A leucine sits at the very tip of this target sequence, an MbcA/ParS/Xre antitoxin family protein from Pseudomonadaceae, and the starting antibody Fv holds it between VH and VL. The rest of the site is a largely hydrophobic patch of helices and loops. All structures and binding changes here come from computation, not experiment.

Target: MPESGVAEHLEQVEALAIEVFGSRATALAWLASPNFALDGRTPHSLCTTILGALQVRRLLRSIEYGGVL

Starting Fv: VH: QVQLVQSGAEVKKPGSSVKVSCKASGGTSDNFHVGWVRQAPGQGLEWVGSVFPDLDLANYARKFQGRVTITADKSSNIAYMELTSLRFEDTAVYYCARNNVRRRRRRRRRRRSATVVWGQGTTVTVSS VL: QSALTQPPSASGSPGQSVTISCTGTYNDFMRRGRVSWYQQHAGKVPKLMIFETSKRPSGVPDRFSGSKSGNTASLTVSGLQAEDEADYYCSSLNIQEFTHVFGGGTKLTVL

In silico complex, binder last:
Amino acid sequence: MPESGVAEHLEQVEALAIEVFGSRATALAWLASPNFALDGRTPHSLCTTILGALQVRRLLRSIEYGGVL
Amino acid sequence: QVQLVQSGAEVKKPGSSVKVSCKASGGTSDNFHVGWVRQAPGQGLEWVGSVFPDLDLANYARKFQGRVTITADKSSNIAYMELTSLRFEDTAVYYCARNNVRRRRRRRRRRRSATVVWGQGTTVTVSS
Amino acid sequence: QSALTQPPSASGSPGQSVTISCTGTYNDFMRRGRVSWYQQHAGKVPKLMIFETSKRPSGVPDRFSGSKSGNTASLTVSGLQAEDEADYYCSSLNIQEFTHVFGGGTKLTVL
């Protein structure tokens, strides 16, 4: 199983979170916090799989697209 | 200029369902996402949910979880909101709205403005 | 009761300034600066006046300004005019639920 696929997706998630939230500290805190949209799981816990990392990316992109509604 | 046209008024009995449509016309299909906001008579605005078809994602307010479904078809530019198990307190005007915060183009996007275009509203009356 | 608290009313005379507050209990104010403000005249659809806490959409006069300090966002309307009489709603995204919330609204009266 390619280890680099998961690590690469996690790096992309972290980079996107930093961009969306505007600070590394806020992004890392969000990634480590339980989230209702993820059934109480942390975004970091989902990033142990490629599909989970892609799910987290979709949430972050929704902030970019629909930030006022 | 994007315009949003909603389906007509509905009178429904408690326990039934309603499905409101919202058709976008006159604009681009990029970033097609739609939010739904309701307003009960004499009351404030309440967010129901949003759909992001390009992301295969819909988010709903917690109080509607389990009885609302919001969908959209980017190819036809129609979004739908279906609310089931209707109650008297669901009586409201239901608005669709399209958020369009301009993002960077392929070259470099000039920042920002956001545009929110609203449908005309669909009155849903729940009455026995 | 909304998680965003607004005063139910505010008033001012023509030419004055008025500030409408919006106070949250959720961390999204602290993390985001993504407070939006909507104006709604009676019988009309809402209109976005401020997004991302302090930015104005194209076509909104610069006498409308937004700010945030701590858990409180503010909409300031300066140089009040009769057409500013409307309901004003703040809204924000809760990033721990990915849900939007509106304040209860403030009815602005121009005396």

Numbering is sequential along each chain. Binder residues carry a VH or VL label, and unlabelled ones, like that terminal Leu69, are the target's. Each mutant is built on and compared with the reference, the best design so far, which is initially the starting Fv.

Changing VH phenylalanine 52 to histidine and VL phenylalanine 98 to tyrosine reduces predicted binding. VH His52 keeps Ser62 and Tyr65 but loses Gly66, while VL Tyr98 trades contact with Trp30 and Ala37 for a hydrogen bond to Ser62. Lost packing at either position could be responsible.

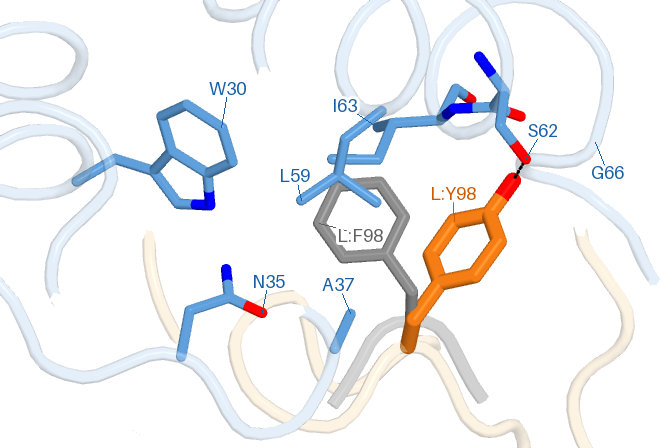
VL phenylalanine 98 to tyrosine, with the old side chain gray, the new one orange, and target residues including Trp30, Ala37 and Ser62 blue. The close-ups each come from a single predicted structure, whose polar contacts are dashed; the text counts only contacts that most of the models share.

A mutant with VH serine 50 to alanine and VH leucine 57 to threonine ranks worse. Alanine lacks the hydroxyl that bonded to the Leu69 backbone, and the shorter threonine no longer reaches Leu59.

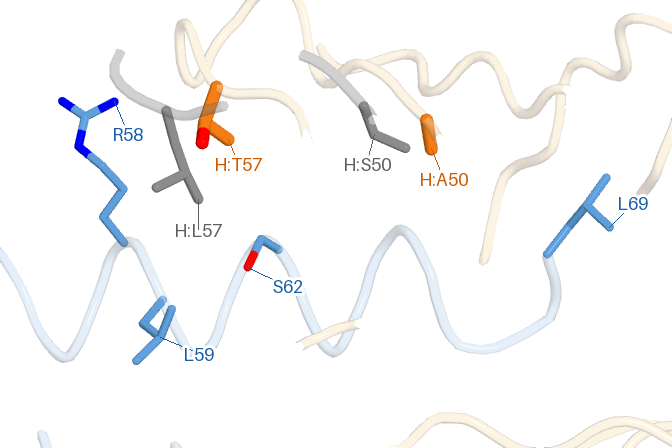
VH serine 50 to alanine and leucine 57 to threonine, with Leu59, Ser62 and Leu69.

With VL arginine 32 to asparagine and VL glutamate 97 to proline, the Fv is predicted to bind more weakly. VL Asn32 gives up a faint contact with Thr26, and VL Pro97 still lies against Phe36. The pose shifts, however, and VH Phe52 leaves Ser62 and Tyr65, so the cost may lie away from the edits.

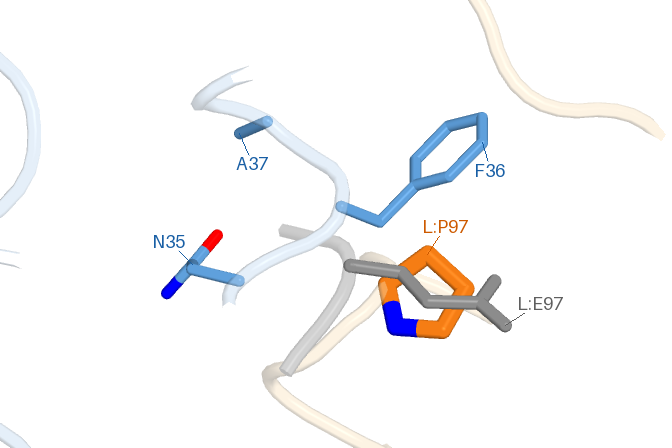
VL glutamate 97 to proline beside Asn35, Phe36 and Ala37.

Pairing VH leucine 55 to arginine with VL arginine 31 to histidine reduces predicted binding. The leucine rested against Arg61, Ser62 and Tyr65, whereas VH Arg55 finds no stable partner, perhaps repelled by Arg61. VL position 31, previously out of contact, only grazes Phe21.

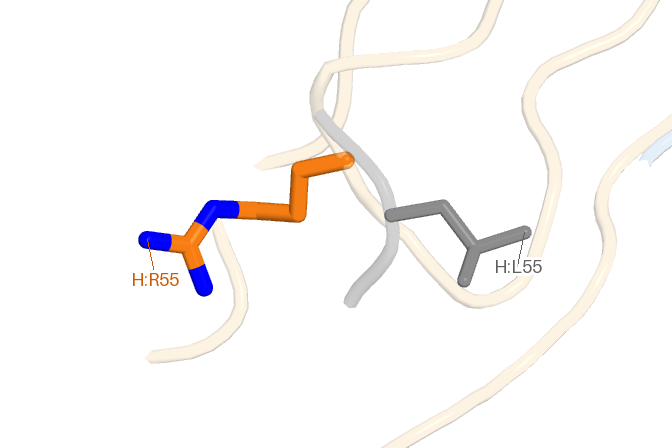
VH leucine 55 to arginine, with the old binder laid onto the new pose and no target residue near enough to draw.

VH valine 116 to tryptophan ranks worse. The indole presses against Val68 and Leu69, which valine only brushed, but contacts with Leu59, Phe36 and the Val20 backbone disappear elsewhere. Extra bulk at the target's tail may unseat the rest of the interface.

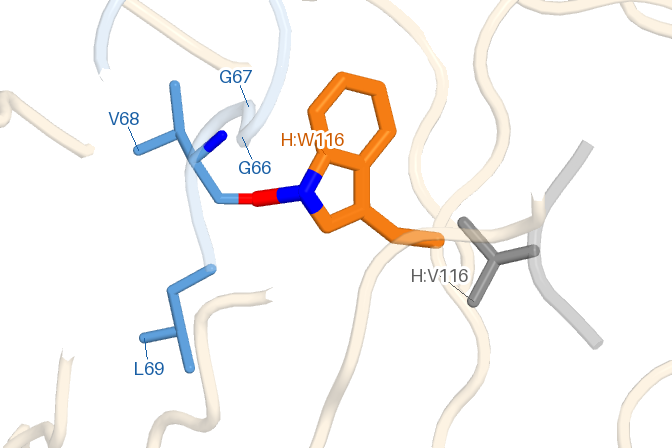
VH valine 116 to tryptophan next to Gly66, Gly67, Val68 and Leu69.

For VH serine 50 to tyrosine, predicted binding is reduced. The serine's hydrogen bond to the Leu69 backbone gives way to glancing contact with Ser62 and Leu69. VL His100 picks up a bond to that backbone, but VH Leu55 leaves Tyr65 and VH Arg62 leaves Phe36, suggesting that the ring fits poorly.

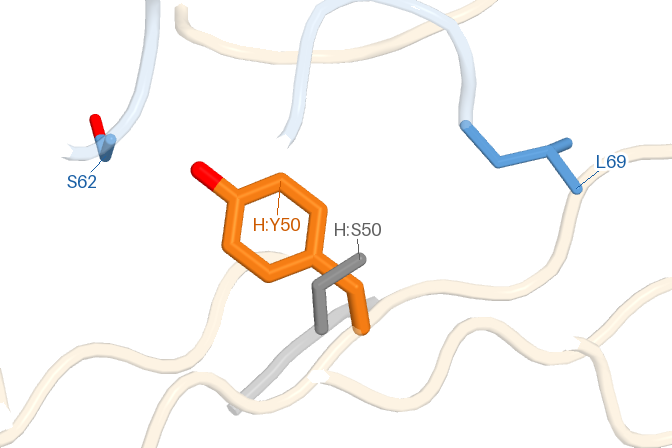
VH serine 50 to tyrosine with Ser62 and Leu69.

Combining VH leucine 55 to aspartate and VL isoleucine 95 to threonine ranks worse. The mutant cannot be placed reliably on the target, so its contacts are unknown. Both edits make a hydrophobic contact residue polar, which plausibly costs packing against Tyr65 on the VH side and Phe21 and Trp30 on the VL side.

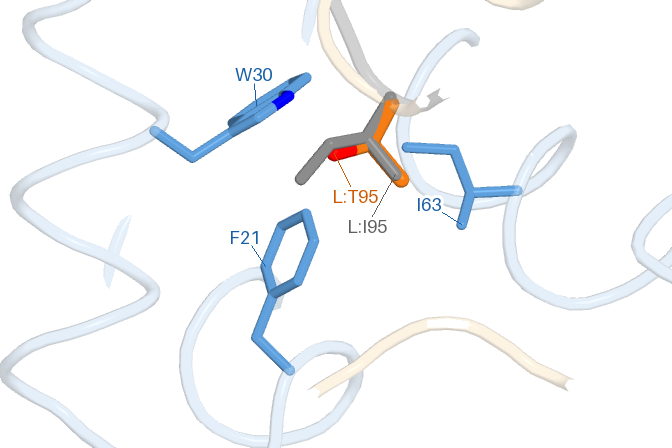
VL isoleucine 95 to threonine with Phe21, Trp30 and Ile63.

VH leucine 55 to phenylalanine plus VL arginine 32 to leucine is predicted to bind more weakly. VL Leu32 swaps a marginal Thr26 contact for Ala29 and Trp30, but VH Phe55 loses Tyr65, and VH Arg103 comes close to the like-charged Arg61. Neither edit can be blamed alone.

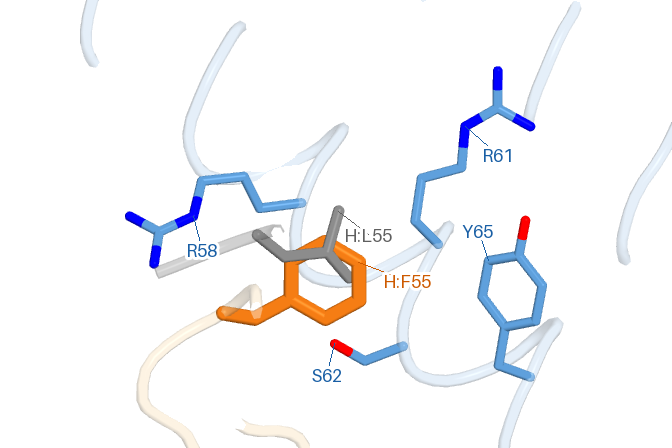
VH leucine 55 to phenylalanine among Arg58, Arg61, Ser62 and Tyr65.

Taking VH leucine 57 to glutamine reduces predicted binding. The polar amide abandons Leu59, and nearby VH Leu55 slips off Arg61 and Tyr65. A new salt bridge from VH Arg112 to Glu64 apparently does not repay that packing.

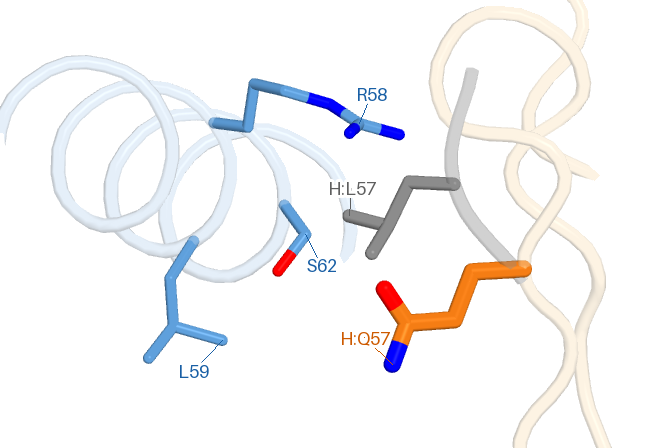
VH leucine 57 to glutamine near Arg58, Leu59 and Ser62.

With VH histidine 33 to glutamate and VL phenylalanine 98 to asparagine, predicted binding is improved, and this mutant becomes the reference. VH Glu33 contacts Leu69 in place of Gly66 and the Tyr65 backbone. VL Asn98 keeps Leu59, gives up Trp30, Ala37 and Ile63, and hydrogen-bonds to Ser62. New bonds from VL Arg34 to the Ile63 backbone and VL His100 to the Leu69 backbone may offset the lost packing, though the credit cannot be divided between the edits.

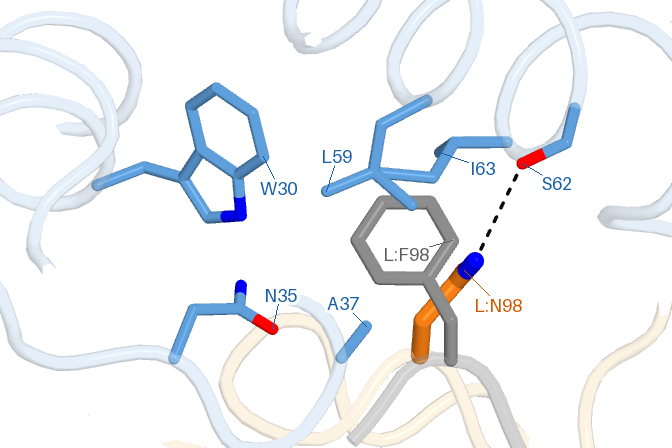
VL phenylalanine 98 to asparagine with Trp30, Leu59, Ser62 and Ile63.

VL asparagine 98 to methionine is predicted to bind more tightly and is carried forward. The Ser62 hydrogen bond goes, but methionine adds Ala37 and Ile63 to its Leu59 contact, and VH Leu57 regains Leu59. A flexible, nonpolar chain seems to suit this greasy pocket better than an amide.

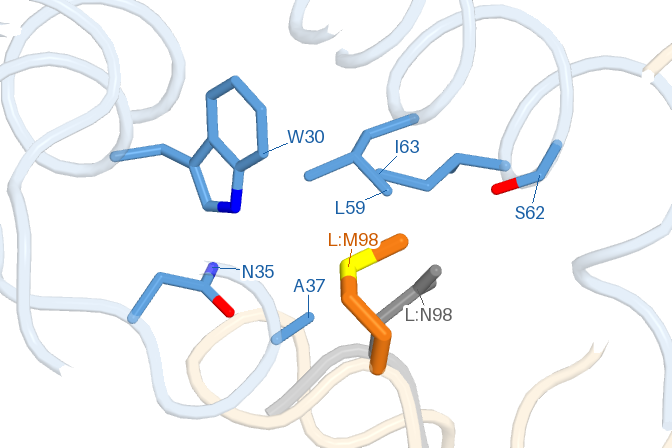
VL asparagine 98 to methionine with Ala37, Leu59, Ser62 and Ile63.

Switching VL glutamate 97 to arginine leaves predicted binding essentially unchanged, so the reference keeps glutamate. Both residues lean on Phe36, which suggests that charge matters little here.

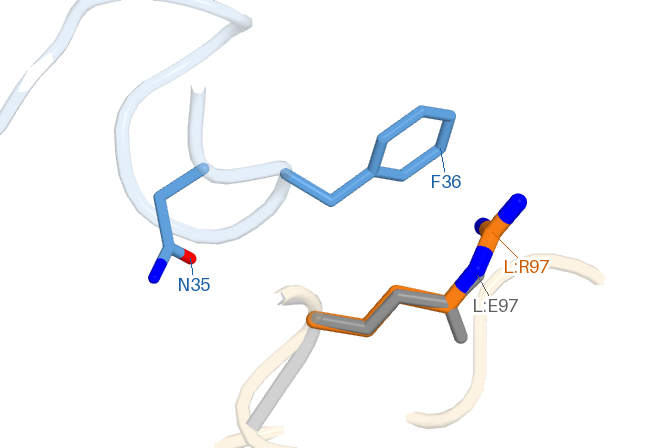
VL glutamate 97 to arginine beside Asn35 and Phe36.

VL arginine 32 to isoleucine ranks better and joins the reference. The side chain moves from Thr26 to Phe21 with no other contact changing, so the gain probably comes from setting a branched hydrocarbon against an aromatic ring.

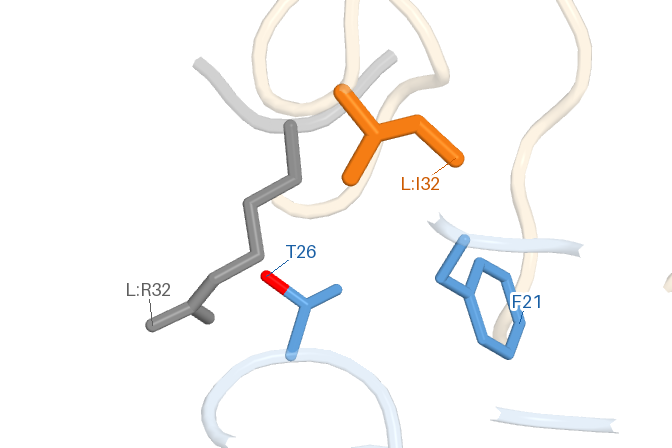
VL arginine 32 to isoleucine with Phe21 and Thr26, the old binder laid onto the new pose.

Together, VH leucine 55 to tyrosine and VL serine 91 to tyrosine reduce predicted binding. VL Tyr91 keeps the bond to the Leu69 backbone and adds packing with Val68 and Leu69. VH Tyr55 lies along Arg58 and Arg61 but loses Ser62, Tyr65 and its backbone bond to Arg58, making it the likelier, though unproven, cause.

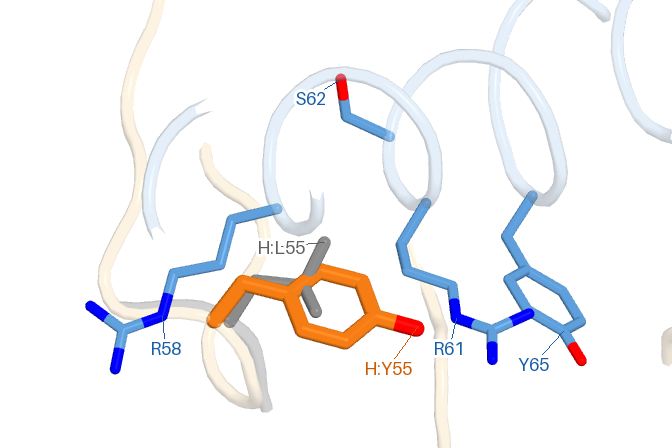
VH leucine 55 to tyrosine among Arg58, Arg61, Ser62 and Tyr65.

A mutant carrying VH glycine 35 to serine and VH aspartate 56 to glutamine ranks about the same and is not kept. VH Ser35 firms up a slight contact with Leu69, while the backbones of VH positions 55 and 56 lose their bonds to Arg58. The effects may cancel.

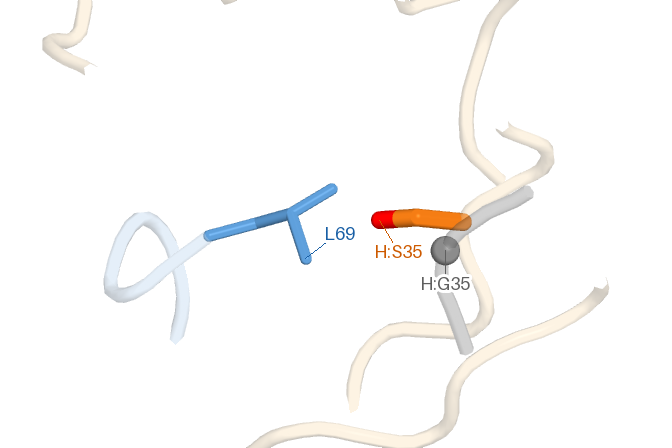
VH glycine 35 to serine next to Leu69.

After VL isoleucine 95 to valine, predicted binding is about level, and isoleucine stays. Valine preserves the packing with Phe21 and Trp30 and the backbone bonds to Trp30 and Asn35, and also meets Ile63, so the extra carbon looks dispensable.

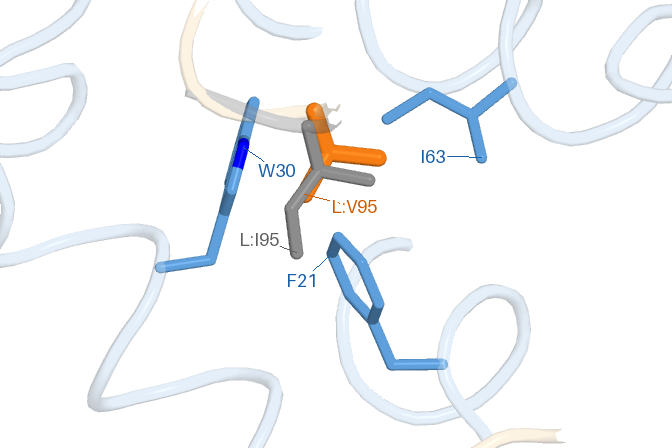
VL isoleucine 95 to valine with Phe21, Trp30 and Ile63.

VL methionine 98 to glutamine ranks worse. Glutamine is similar in length and still meets Ala37 and Ile63, but loses Leu59, suggesting that methionine's nonpolar character matters as well as its reach.

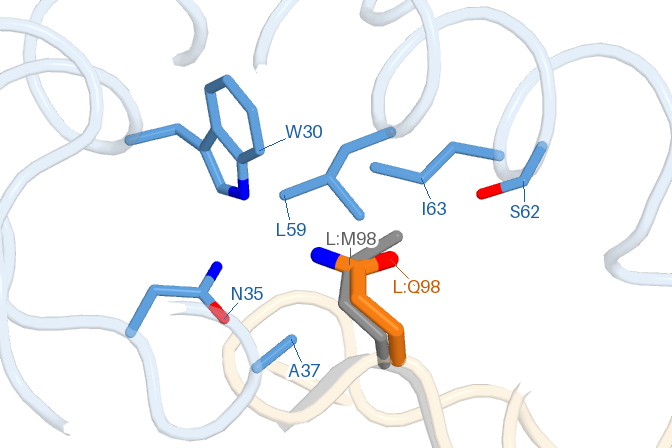
VL methionine 98 to glutamine with Ala37, Leu59 and Ile63.

The best design overall carries VH histidine 33 to glutamate, VL arginine 32 to isoleucine and VL phenylalanine 98 to methionine. It ranks far better than the starting Fv, and its interface is predicted with confidence.

Final Fv: VH: QVQLVQSGAEVKKPGSSVKVSCKASGGTSDNFEVGWVRQAPGQGLEWVGSVFPDLDLANYARKFQGRVTITADKSSNIAYMELTSLRFEDTAVYYCARNNVRRRRRRRRRRRSATVVWGQGTTVTVSS VL: QSALTQPPSASGSPGQSVTISCTGTYNDFMRIGRVSWYQQHAGKVPKLMIFETSKRPSGVPDRFSGSKSGNTASLTVSGLQAEDEADYYCSSLNIQEMTHVFGGGTKLTVL

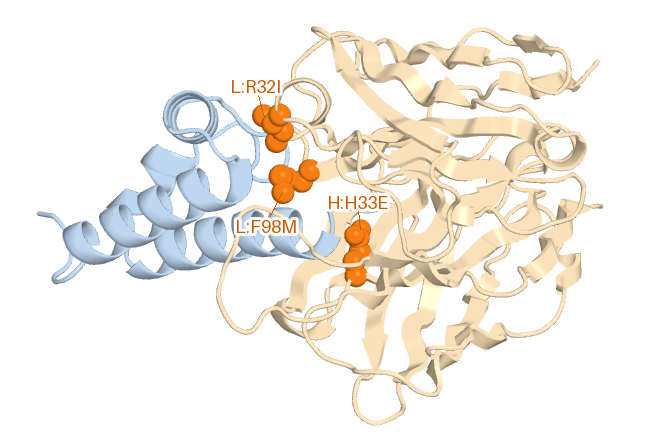
The whole final complex, with the target pale blue, the binder pale orange, and side chains that differ from the start as orange spheres.

Against this target, the predictions favor nonpolar, non-aromatic side chains on the hydrophobic patch: VL Met98 against Ala37, Leu59 and Ile63, VL Ile32 against Phe21, isoleucine or valine at VL 95 against Phe21 and Trp30, and leucines at VH 55 and 57 along the helix from Arg58 to Tyr65. The backbone of VL 95 and 96 supplies hydrogen bonds to Trp30, Asn35 and Phe36, while VL 97 accepts either charge. The tail's backbone is held by the hydroxyl-bearing VL Ser36, VL Tyr38 and VL Ser91, with VH Glu33 and VL His100 against Leu69, although the glutamate's own contribution is never isolated.

The predictions argue against amides in place of VL Met98, polar residues at VH 57, and large rings at VH 50 or 116. Every replacement of VH Leu55, charged or aromatic, also ranks worse, though always alongside another edit. A new local contact is no assurance of better predicted binding when packing elsewhere is lost with it.